# Mutating a minibinder against a Rhodobacterales peptidase C-terminal archaeal/bacterial domain-containing protein

Target sequence: MLRASLLALSLALSAAPVLADGELPPLRAMEISRALFEAGRAGRDPLMMAAAAQLRKAVPLEAVARAGSAGKAVTGASPMGWEEMLDAAEMAAGEDEAMRAVIADIRATATKGVSTGPVYSISRLEGNKTDTYQPFPFDGGKYAEVYVEGGREADLNLYVYDAAGMLVCADTDPSEVAYCGWRPAESGEFTVLVENKGAATDQYSLMTN

Starting binder: GPEEQARATAERLRRAAEEFGGDAEVVLETYLALFEKKLERAIELGTLDEDLADRMSRSANRIVAFARKLI

The two are predicted to dock like this:
């Protein structure tokens, strides 16, 4: 919870050399999008759901093949997309013509041209199991992000270790999402663990930049 | 009524924004921009009176301005 606030605060103030130069990191935008969508769903607020979709539409994702140690890799699926969020917003809007017009405008908005962005993989992980992933390379001096997004009732923990086995970041708040952002001093490989703390099997997306 | 709905919406925004600290500005800006666009569309469609839309816009901006002070 607060680790993201520290990084976000530094980014907003543009004072810390650790954070990107005033830009919202793409996987942080995905995390914000999910929080807005769930708040909008709970309140039956189509405008908030549309805001979530707009943020998510700005972050194109590309599928990659990777597998955790315990879960089953899922192919041919994708994380919740901005289109699904707009479909939900449209259902909530009903006959509200102005709201439907706003939704249509978001659907029609062109995405930027070159969008080499984050990648994702999907794992189906039983309750009380942990996926350990083969190490991921991250560039020194660049802001690294790891984001995990599960089903609405999931409880997922995220741990990131450096090559020396030292814990760099963890997100263990009881939540269906988990986020780690940091700036490695040197290029290197990092080991990612995703723990399903819930009792039920969960299908989650692992996203990395 | 409209005032109660506005307050409930503001509370949902505040709670979502609290999770993100300094990034809460993104949440507030995104939501407010879409709210203004919805009012514009309602005026164009003839489903909302311009005077009422203006009051709703000012109310939303005051709520967002207050929320920014708390962040």
């Amino acid at each position: 919870m607060l680790r993201a606030s520290l990084l976000a605060l530094s980014l907003a103030l543009s004072a810390a050399p650790v954070l990107a130069d005033g830009e919202l990191p793409p996987l942080r935008a995905m995390e914000i999008s999910r929080a807005l969508f769930e708040a909008g769903r709970a309140g039956r607020d189509p405008l908030m759901m549309a805001a979530a979709a707009q943020l998510r539409k700005a972050v194109p994702l590309e599928a990659v093949a990777r597998a955790g140690s315990a879960g089953k890799a899922v192919t041919g699926a994708s994380p919740m997309g901005w289109e699904e969020m707009l479909d939900a917003a449209e259902m909530a809007a009903g006959e509200d013509e102005a709201m439907r017009a706003v939704i249509a405008d978001i659907r029609a908005t062109a995405t930027k041209g070159v969008s080499t962005g984050p990648v994702y993989s999907i794992s189906r992980l039983e309750g009380n199991k942990t996926d350990t992933y083969q190490p991921f390379p991250f560039d020194g001096g660049k802001y690294a992000e790891v984001y995990v997004e599960g089903g609405r009732e999931a409880d997922l923990n995220l741990y990131v270790y450096d090559a020396a086995g030292m814990l760099v970041c963890a997100d263990t708040d009881p939540s269906e999402v988990a986020y780690c952002g940091w700036r490695p001093a040197e290029s290197g490989e990092f080991t990612v663990l995703v723990e399903n703390k819930g009792a039920a099997t969960d299908q989650y997306s692992l996203m990395t930049n | 009524g409209p005032e109660e709905q506005a307050r409930a919406t503001a509370e949902r925004l505040r709670r979502a924004a609290e999770e993100f600290g300094g990034d809460a500005e993104v949440v507030l800006e995104t939501y407010l921009a879409l709210f203004e666009k919805k009012l514009e569309r309602a005026i164009e469609l003839g489903t909302l009176d311009e005077d009422l839309a203006d009051r709703m816009s000012r109310s939303a901006n005051r709520i967002v301005a207050f929320a920014r002070k708390l962040i």

All structures here are computed, so every effect on binding is a prediction rather than a measurement.

## Val27 to Ala and Leu45 to Ile

In the binder's second helix, Val27 rests against target Leu36, and Leu45 against target Glu97 and Ala98. This mutant binds better than the starting design: agree or disagree?

Disagree; predicted binding is far worse, and no reliable pose emerges. Shrinking Val27 may leave a hydrophobic gap, but the two effects cannot be separated. The starting design remains the current lead.

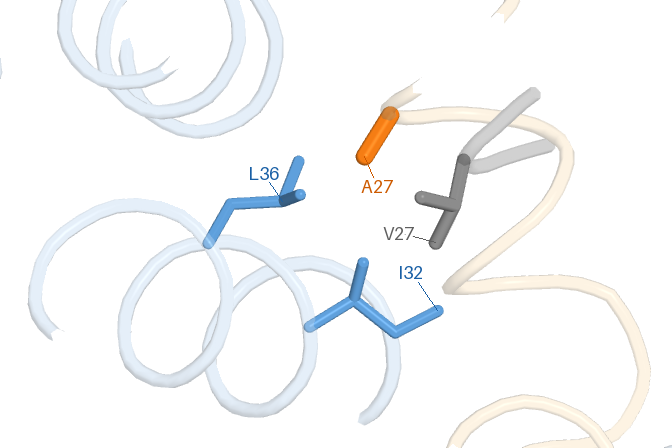
Val27 to Ala near target Ile32 and Leu36, overlaid on the earlier pose, with the old side chain gray, the new one orange and target residues blue. Each close-up shows one of several predicted models, with close polar atoms joined by dashes; the discussion ignores those that don't recur across predictions.

## Glu19 to Gln and Ile63 to Val

Glu19, in the binder's first helix, grazes target Arg28 and Ala35. Ile63, in the third, makes no lasting target contact. Is binding impaired?

Not at all; predicted binding is enhanced. Gln19 only brushes Ala35 and Val63 has no consistent partner, so the contacts do not explain the gain. Both mutations carry forward in the current lead.

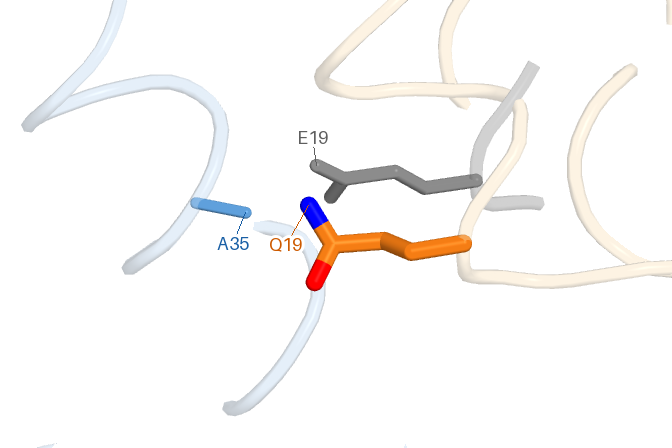
Glu19 to Gln beside target Ala35.

## Lys38 to Leu and Arg41 to Tyr

Both sit in the binder's second helix. Lys38 forms a salt bridge with target Asp96 and lies against Ala98, Met99 and Val102. Arg41 pairs with target Asp105 and touches Ala98 and Ala101. Is binding lost?

Yes, modelled binding declines, and the pair is dropped. Leu38 keeps the nonpolar contacts but cannot pair with Asp96. Tyr41 adds target Val102 and hydrogen-bonds to Asp105. Losing salt bridges may be costly, though this mutant alone cannot assign blame.

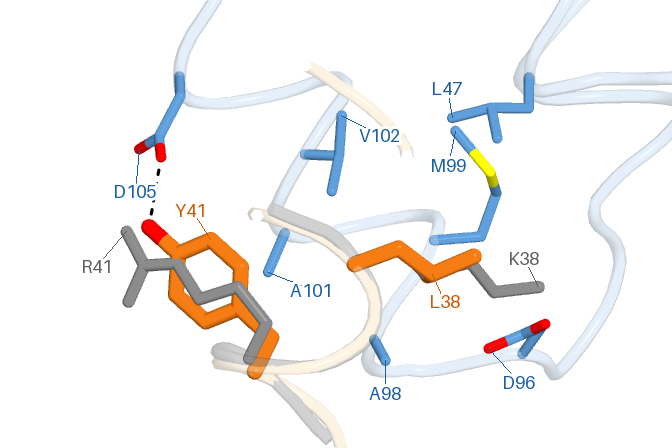
Lys38 to Leu and Arg41 to Tyr near target Asp96, Val102 and Asp105.

## Asp23 to Glu

Asp23, early in the binder's second helix, touches target Leu24 and forms a salt bridge with Arg28. This mutant outperforms the current lead: agree or disagree?

Disagree; it is predicted to bind worse and is set aside. Glu23 keeps both partners and also leans on Arg28, while binder Phe20 loses its backbone hydrogen bond to that arginine. Keeping the charge is apparently not enough.

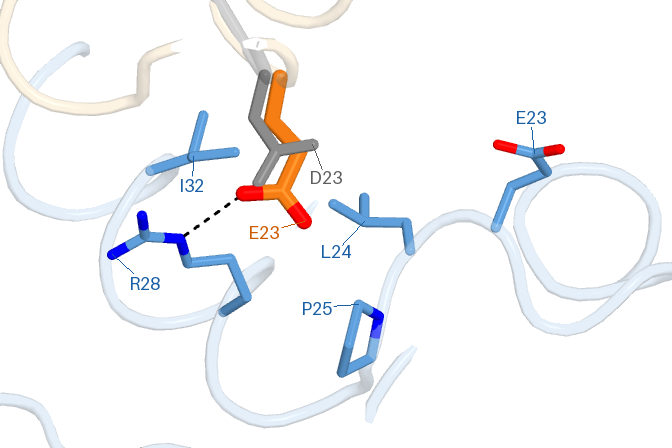
Asp23 to Glu near target Leu24 and Arg28.

## Val26 to Gln and Leu34 to Ile

On the binder's second helix, Val26 meets target Leu24 and Ile32, while Leu34 nestles among target Leu47, Ala50, Ala51 and Ile106. Is binding impaired?

Yes, severely in the prediction, which yields no dependable pose. Glutamine brings a polar group to an oily patch, and isoleucine branches closer to the backbone than leucine. Either could spoil the fit, and neither is kept.

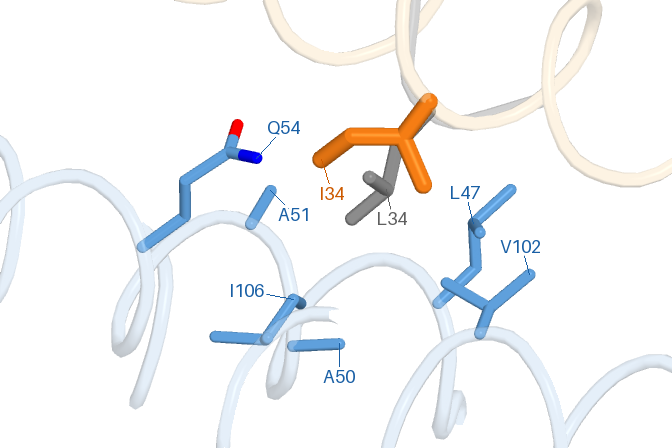
Leu34 to Ile, overlaid on the earlier pose, among target Leu47, Ala50, Ala51 and Ile106.

## Lys38 to Gln

Binder Lys38 reaches past target Ala98, Met99 and Val102 to pair with Asp96. Is binding lost with glutamine here?

Yes, computed binding declines, so lysine stays. Gln38 hydrogen-bonds to Asp96 but gives up the salt bridge and the Val102 contact. Leucine and glutamine both lack lysine's positive charge, which probably matters here.

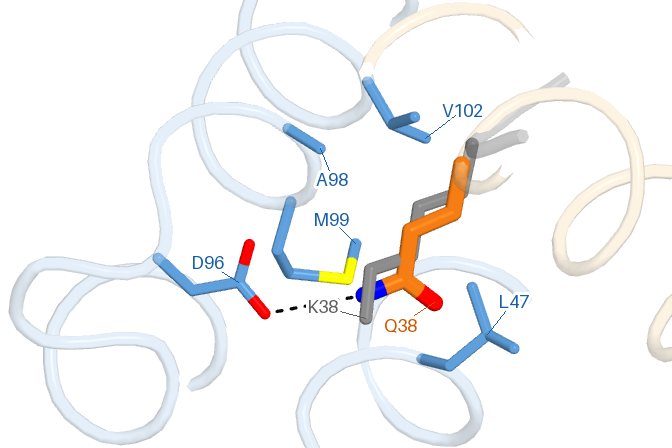
Lys38 to Gln near target Asp96, Ala98, Met99 and Val102.

## Ala42 to Pro

Ala42, in the binder's second helix, only skims target Ala98. The proline mutant is the better binder: agree or disagree?

Disagree; predicted binding is worse, and alanine stays. Pro42 presses on Ala98, but binder Arg41 and Leu45 lose that contact, and Leu45 also leaves target Glu97. Proline cannot donate a backbone hydrogen bond and probably distorts the helix.

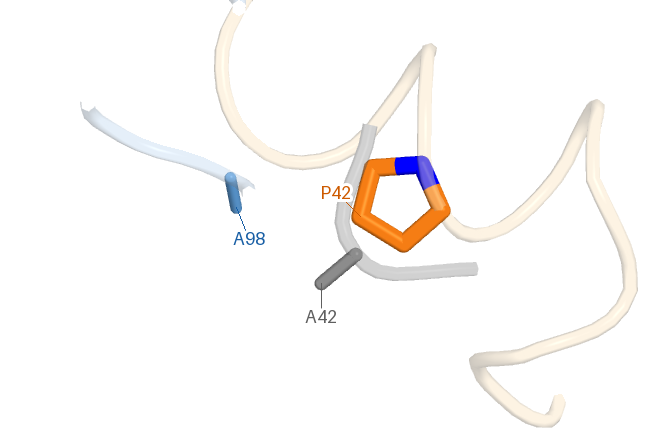
Ala42 to Pro beside target Ala98.

## Phe20 to Asn and Arg41 to Trp

Phe20, in the binder's first helix, covers target Arg28, Glu31, Ile32 and Ala35, and its backbone hydrogen-bonds to Arg28. Binder Arg41 pairs with target Asp105. Is binding impaired?

Yes, the model shows a large loss, and both mutations are discarded. Asn20 reaches only Ile32, touching it and hydrogen-bonding to its backbone. Trp41 contacts the same residues as tyrosine did. Removing the broad Phe20 ring is a plausible cause, though untested alone.

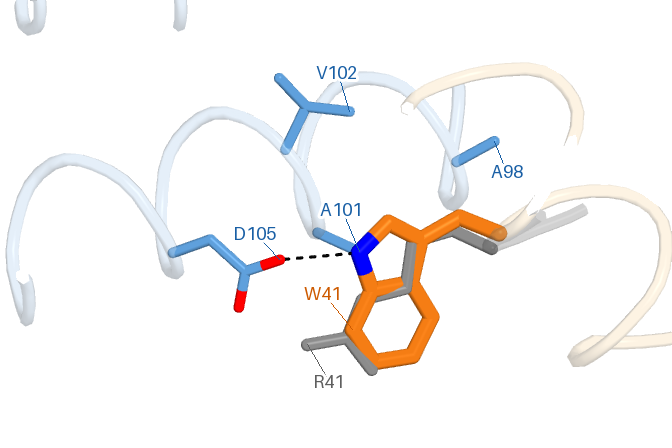
Arg41 to Trp near target Ala98, Ala101, Val102 and Asp105.

## Arg12 to Leu and Tyr31 to Phe

Arg12, in the binder's first helix, touches target Ala39 and Gly43. Tyr31, in the second, lies on target Leu47 and Met48. Is binding lost?

No, predicted binding is preserved, and the current lead stands. Leu12 turns to Met48, and Phe31 keeps both partners, suggesting that the ring matters more than the hydroxyl.

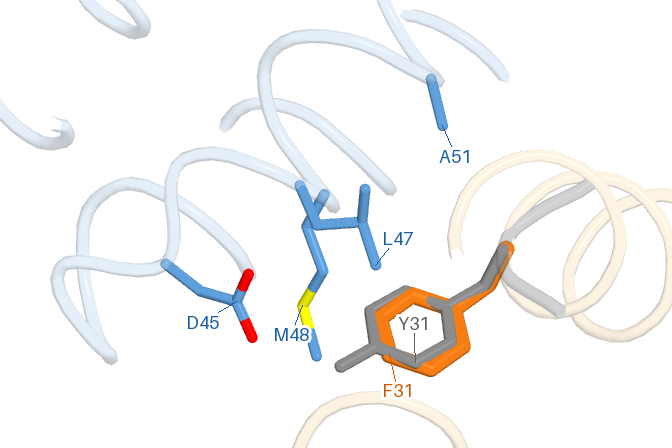
Tyr31 to Phe near target Asp45, Leu47, Met48 and Ala51.

## Arg12 to Asn and Phe35 to Tyr

Binder Arg12 borders target Ala39 and Gly43, while Phe35, in the second helix, touches target Leu47. This mutant beats the current lead: agree or disagree?

Disagree; it is predicted to be about equal and is not adopted. Asn12 shifts to target Met48, and Tyr35 stays on Leu47. Position 12 seems to accept quite different chemistries.

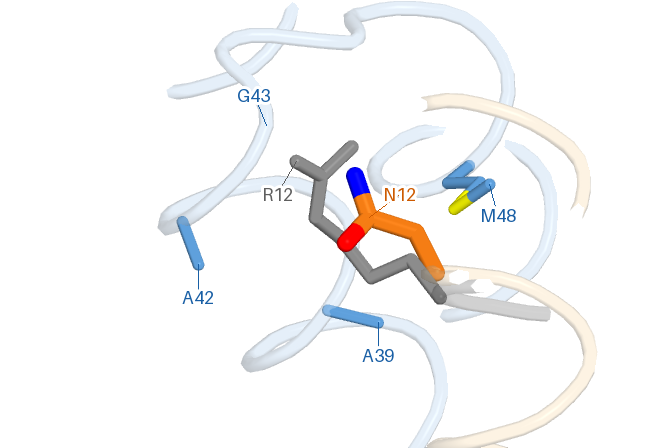
Arg12 to Asn near target Ala39, Gly43 and Met48.

## Arg41 to His

Binder Arg41 lies over target Ala98 and Ala101 and forms a salt bridge with Asp105. Does histidine impair binding?

No, modelled binding holds steady, and the current lead is unchanged. His41 hydrogen-bonds to Asp105 and adds target Val102, which may offset the lost salt bridge.

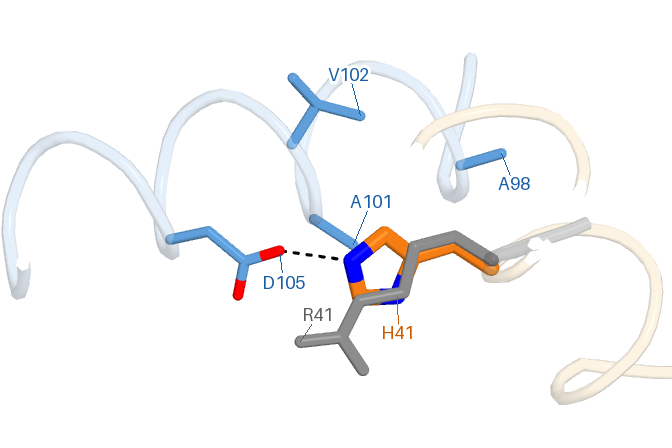
Arg41 to His near target Ala101, Val102 and Asp105.

## Asp23 to His

Binder Asp23 touches target Leu24 and pairs with Arg28. Is binding lost with histidine?

No, it is predicted to be preserved, and aspartate stays. His23 lies against target Leu24, Pro25 and Arg28 without a salt bridge. Binder Phe20 loses its backbone hydrogen bond here too, so that loss alone cannot explain the glutamate result.

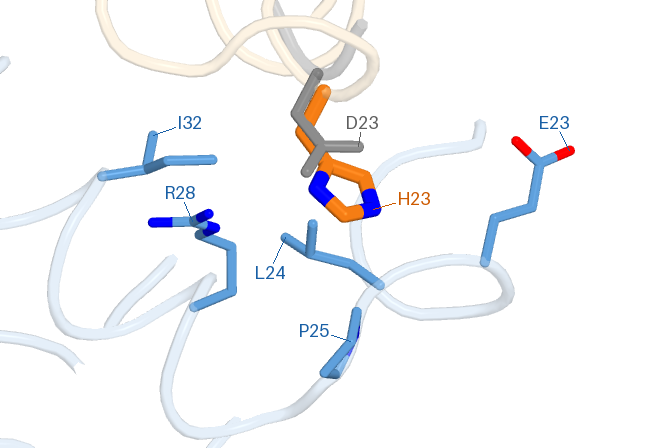
Asp23 to His near target Leu24, Pro25 and Arg28.

## Arg41 to Tyr

Binder Arg41, which contacts target Ala98, Ala101 and Asp105, now changes with Lys38 left intact. This mutant binds better than the current lead: agree or disagree?

Agree; predicted binding is far better, and this becomes the current lead. Tyr41 spreads across Ala98, Ala101, Val102 and Asp105 and hydrogen-bonds to the aspartate. Its ring probably covers this shallow surface better than histidine's smaller one.

The pose shifts too. Binder Asp23, Thr30 and Tyr31 gain target Ile32, Gln54 and Ala51, respectively, while first-helix contacts with target Arg28, Gly43 and Met48 fall away. The result also points to Leu38 as the liability in the earlier pairing.

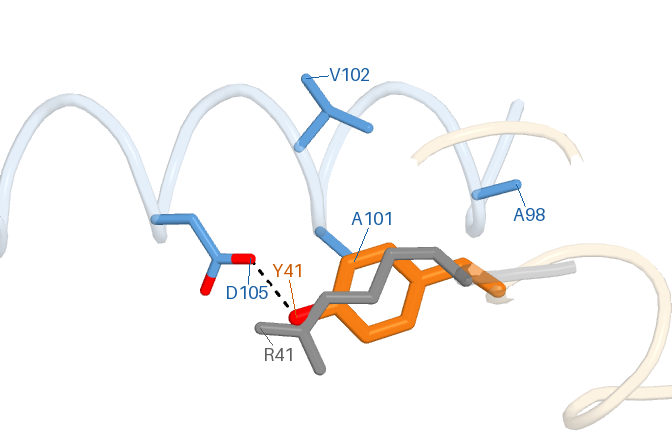
Arg41 to Tyr near target Ala98, Ala101, Val102 and Asp105.

## Leu52 to Asn and Phe66 to Trp

In the binder's third helix, Leu52 grazes target Asp96, and Phe66 sits against target Ile32, Ala35, Leu36 and Ala39. Is binding impaired?

No, computed binding is about the same, and neither mutation is kept. Asn52 remains peripheral, and Trp66 retains every partner except Ile32. The larger ring seems tolerated without evident benefit.

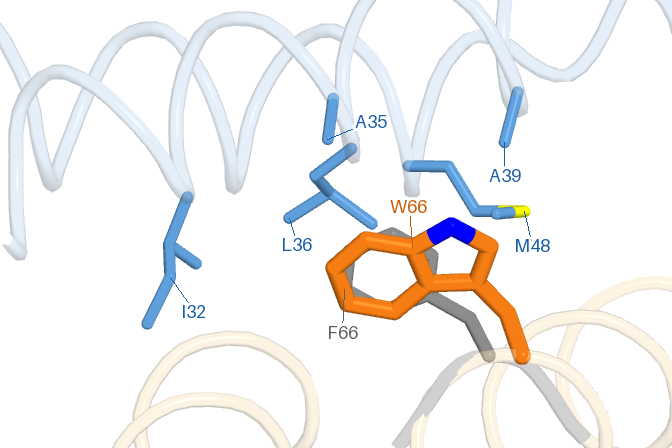
Phe66 to Trp near target Ile32, Ala35, Leu36 and Ala39.

## Tyr41 to His and Phe66 to Trp

Binder Tyr41 covers the target patch around Val102 and Asp105, and binder Phe66 the patch around Leu36. Is binding lost?

Yes, predicted binding falls sharply, and the current lead stands. His41 still hydrogen-bonds to Asp105 but no longer lies against it, and Trp66 has no lasting target contact. The pose shifts, reversing the contact changes that came with tyrosine. Since Trp66 was tolerated before, losing Tyr41 is the likelier cause, though both may contribute.

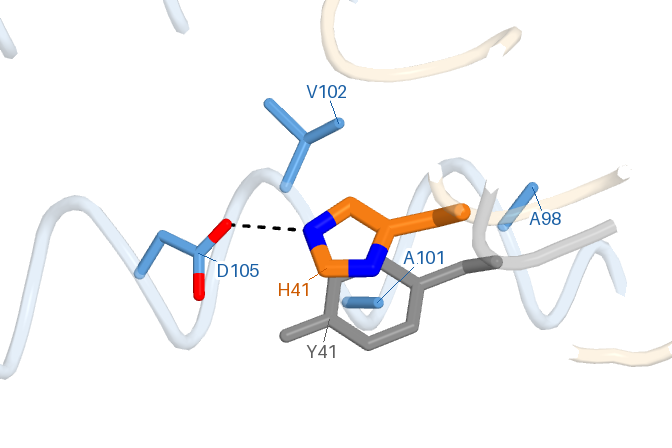
Tyr41 to His near target Ala98, Ala101, Val102 and Asp105.

## What this target wants

The best design carries Glu19 to Gln, Arg41 to Tyr and Ile63 to Val. It is predicted to bind far better than the starting design, with a confidently modelled interface.

Final binder: GPEEQARATAERLRRAAEQFGGDAEVVLETYLALFEKKLEYAIELGTLDEDLADRMSRSANRVVAFARKLI

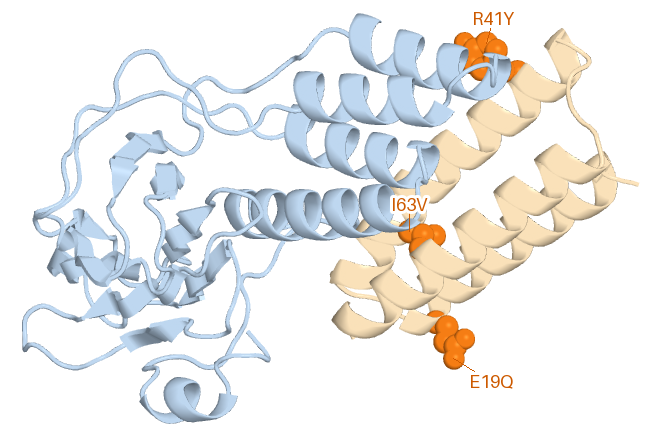
The final complex, with the target pale blue, the binder pale orange and side chains that differ from the start as orange spheres.

The predictions favor a binder whose second helix lays a largely nonpolar face on the target: Val26 at target Leu24, Thr30 and Leu34 around target Ala51, and aromatic rings at 31 and 35 on target Leu47. Beside these, they favor a long, positive Lys38 for target Asp96, and Tyr41 to cover target Val102 and hydrogen-bond to Asp105.

The third helix adds an aromatic ring at 66 against target Leu36. Binder Arg55 and Arg62 form modelled salt bridges with target Asp96 and Asp45, though neither position was varied. Binder position 12 appears forgiving, and 23 accepts aspartate or histidine.

The predictions argue against neutralizing binder Lys38, lengthening Asp23 to glutamate or putting proline at 42. They also suggest caution in shrinking, reshaping or adding polarity to the hydrophobic residues at binder positions 20, 26, 27, 34 and 45, although that evidence comes only from paired mutations.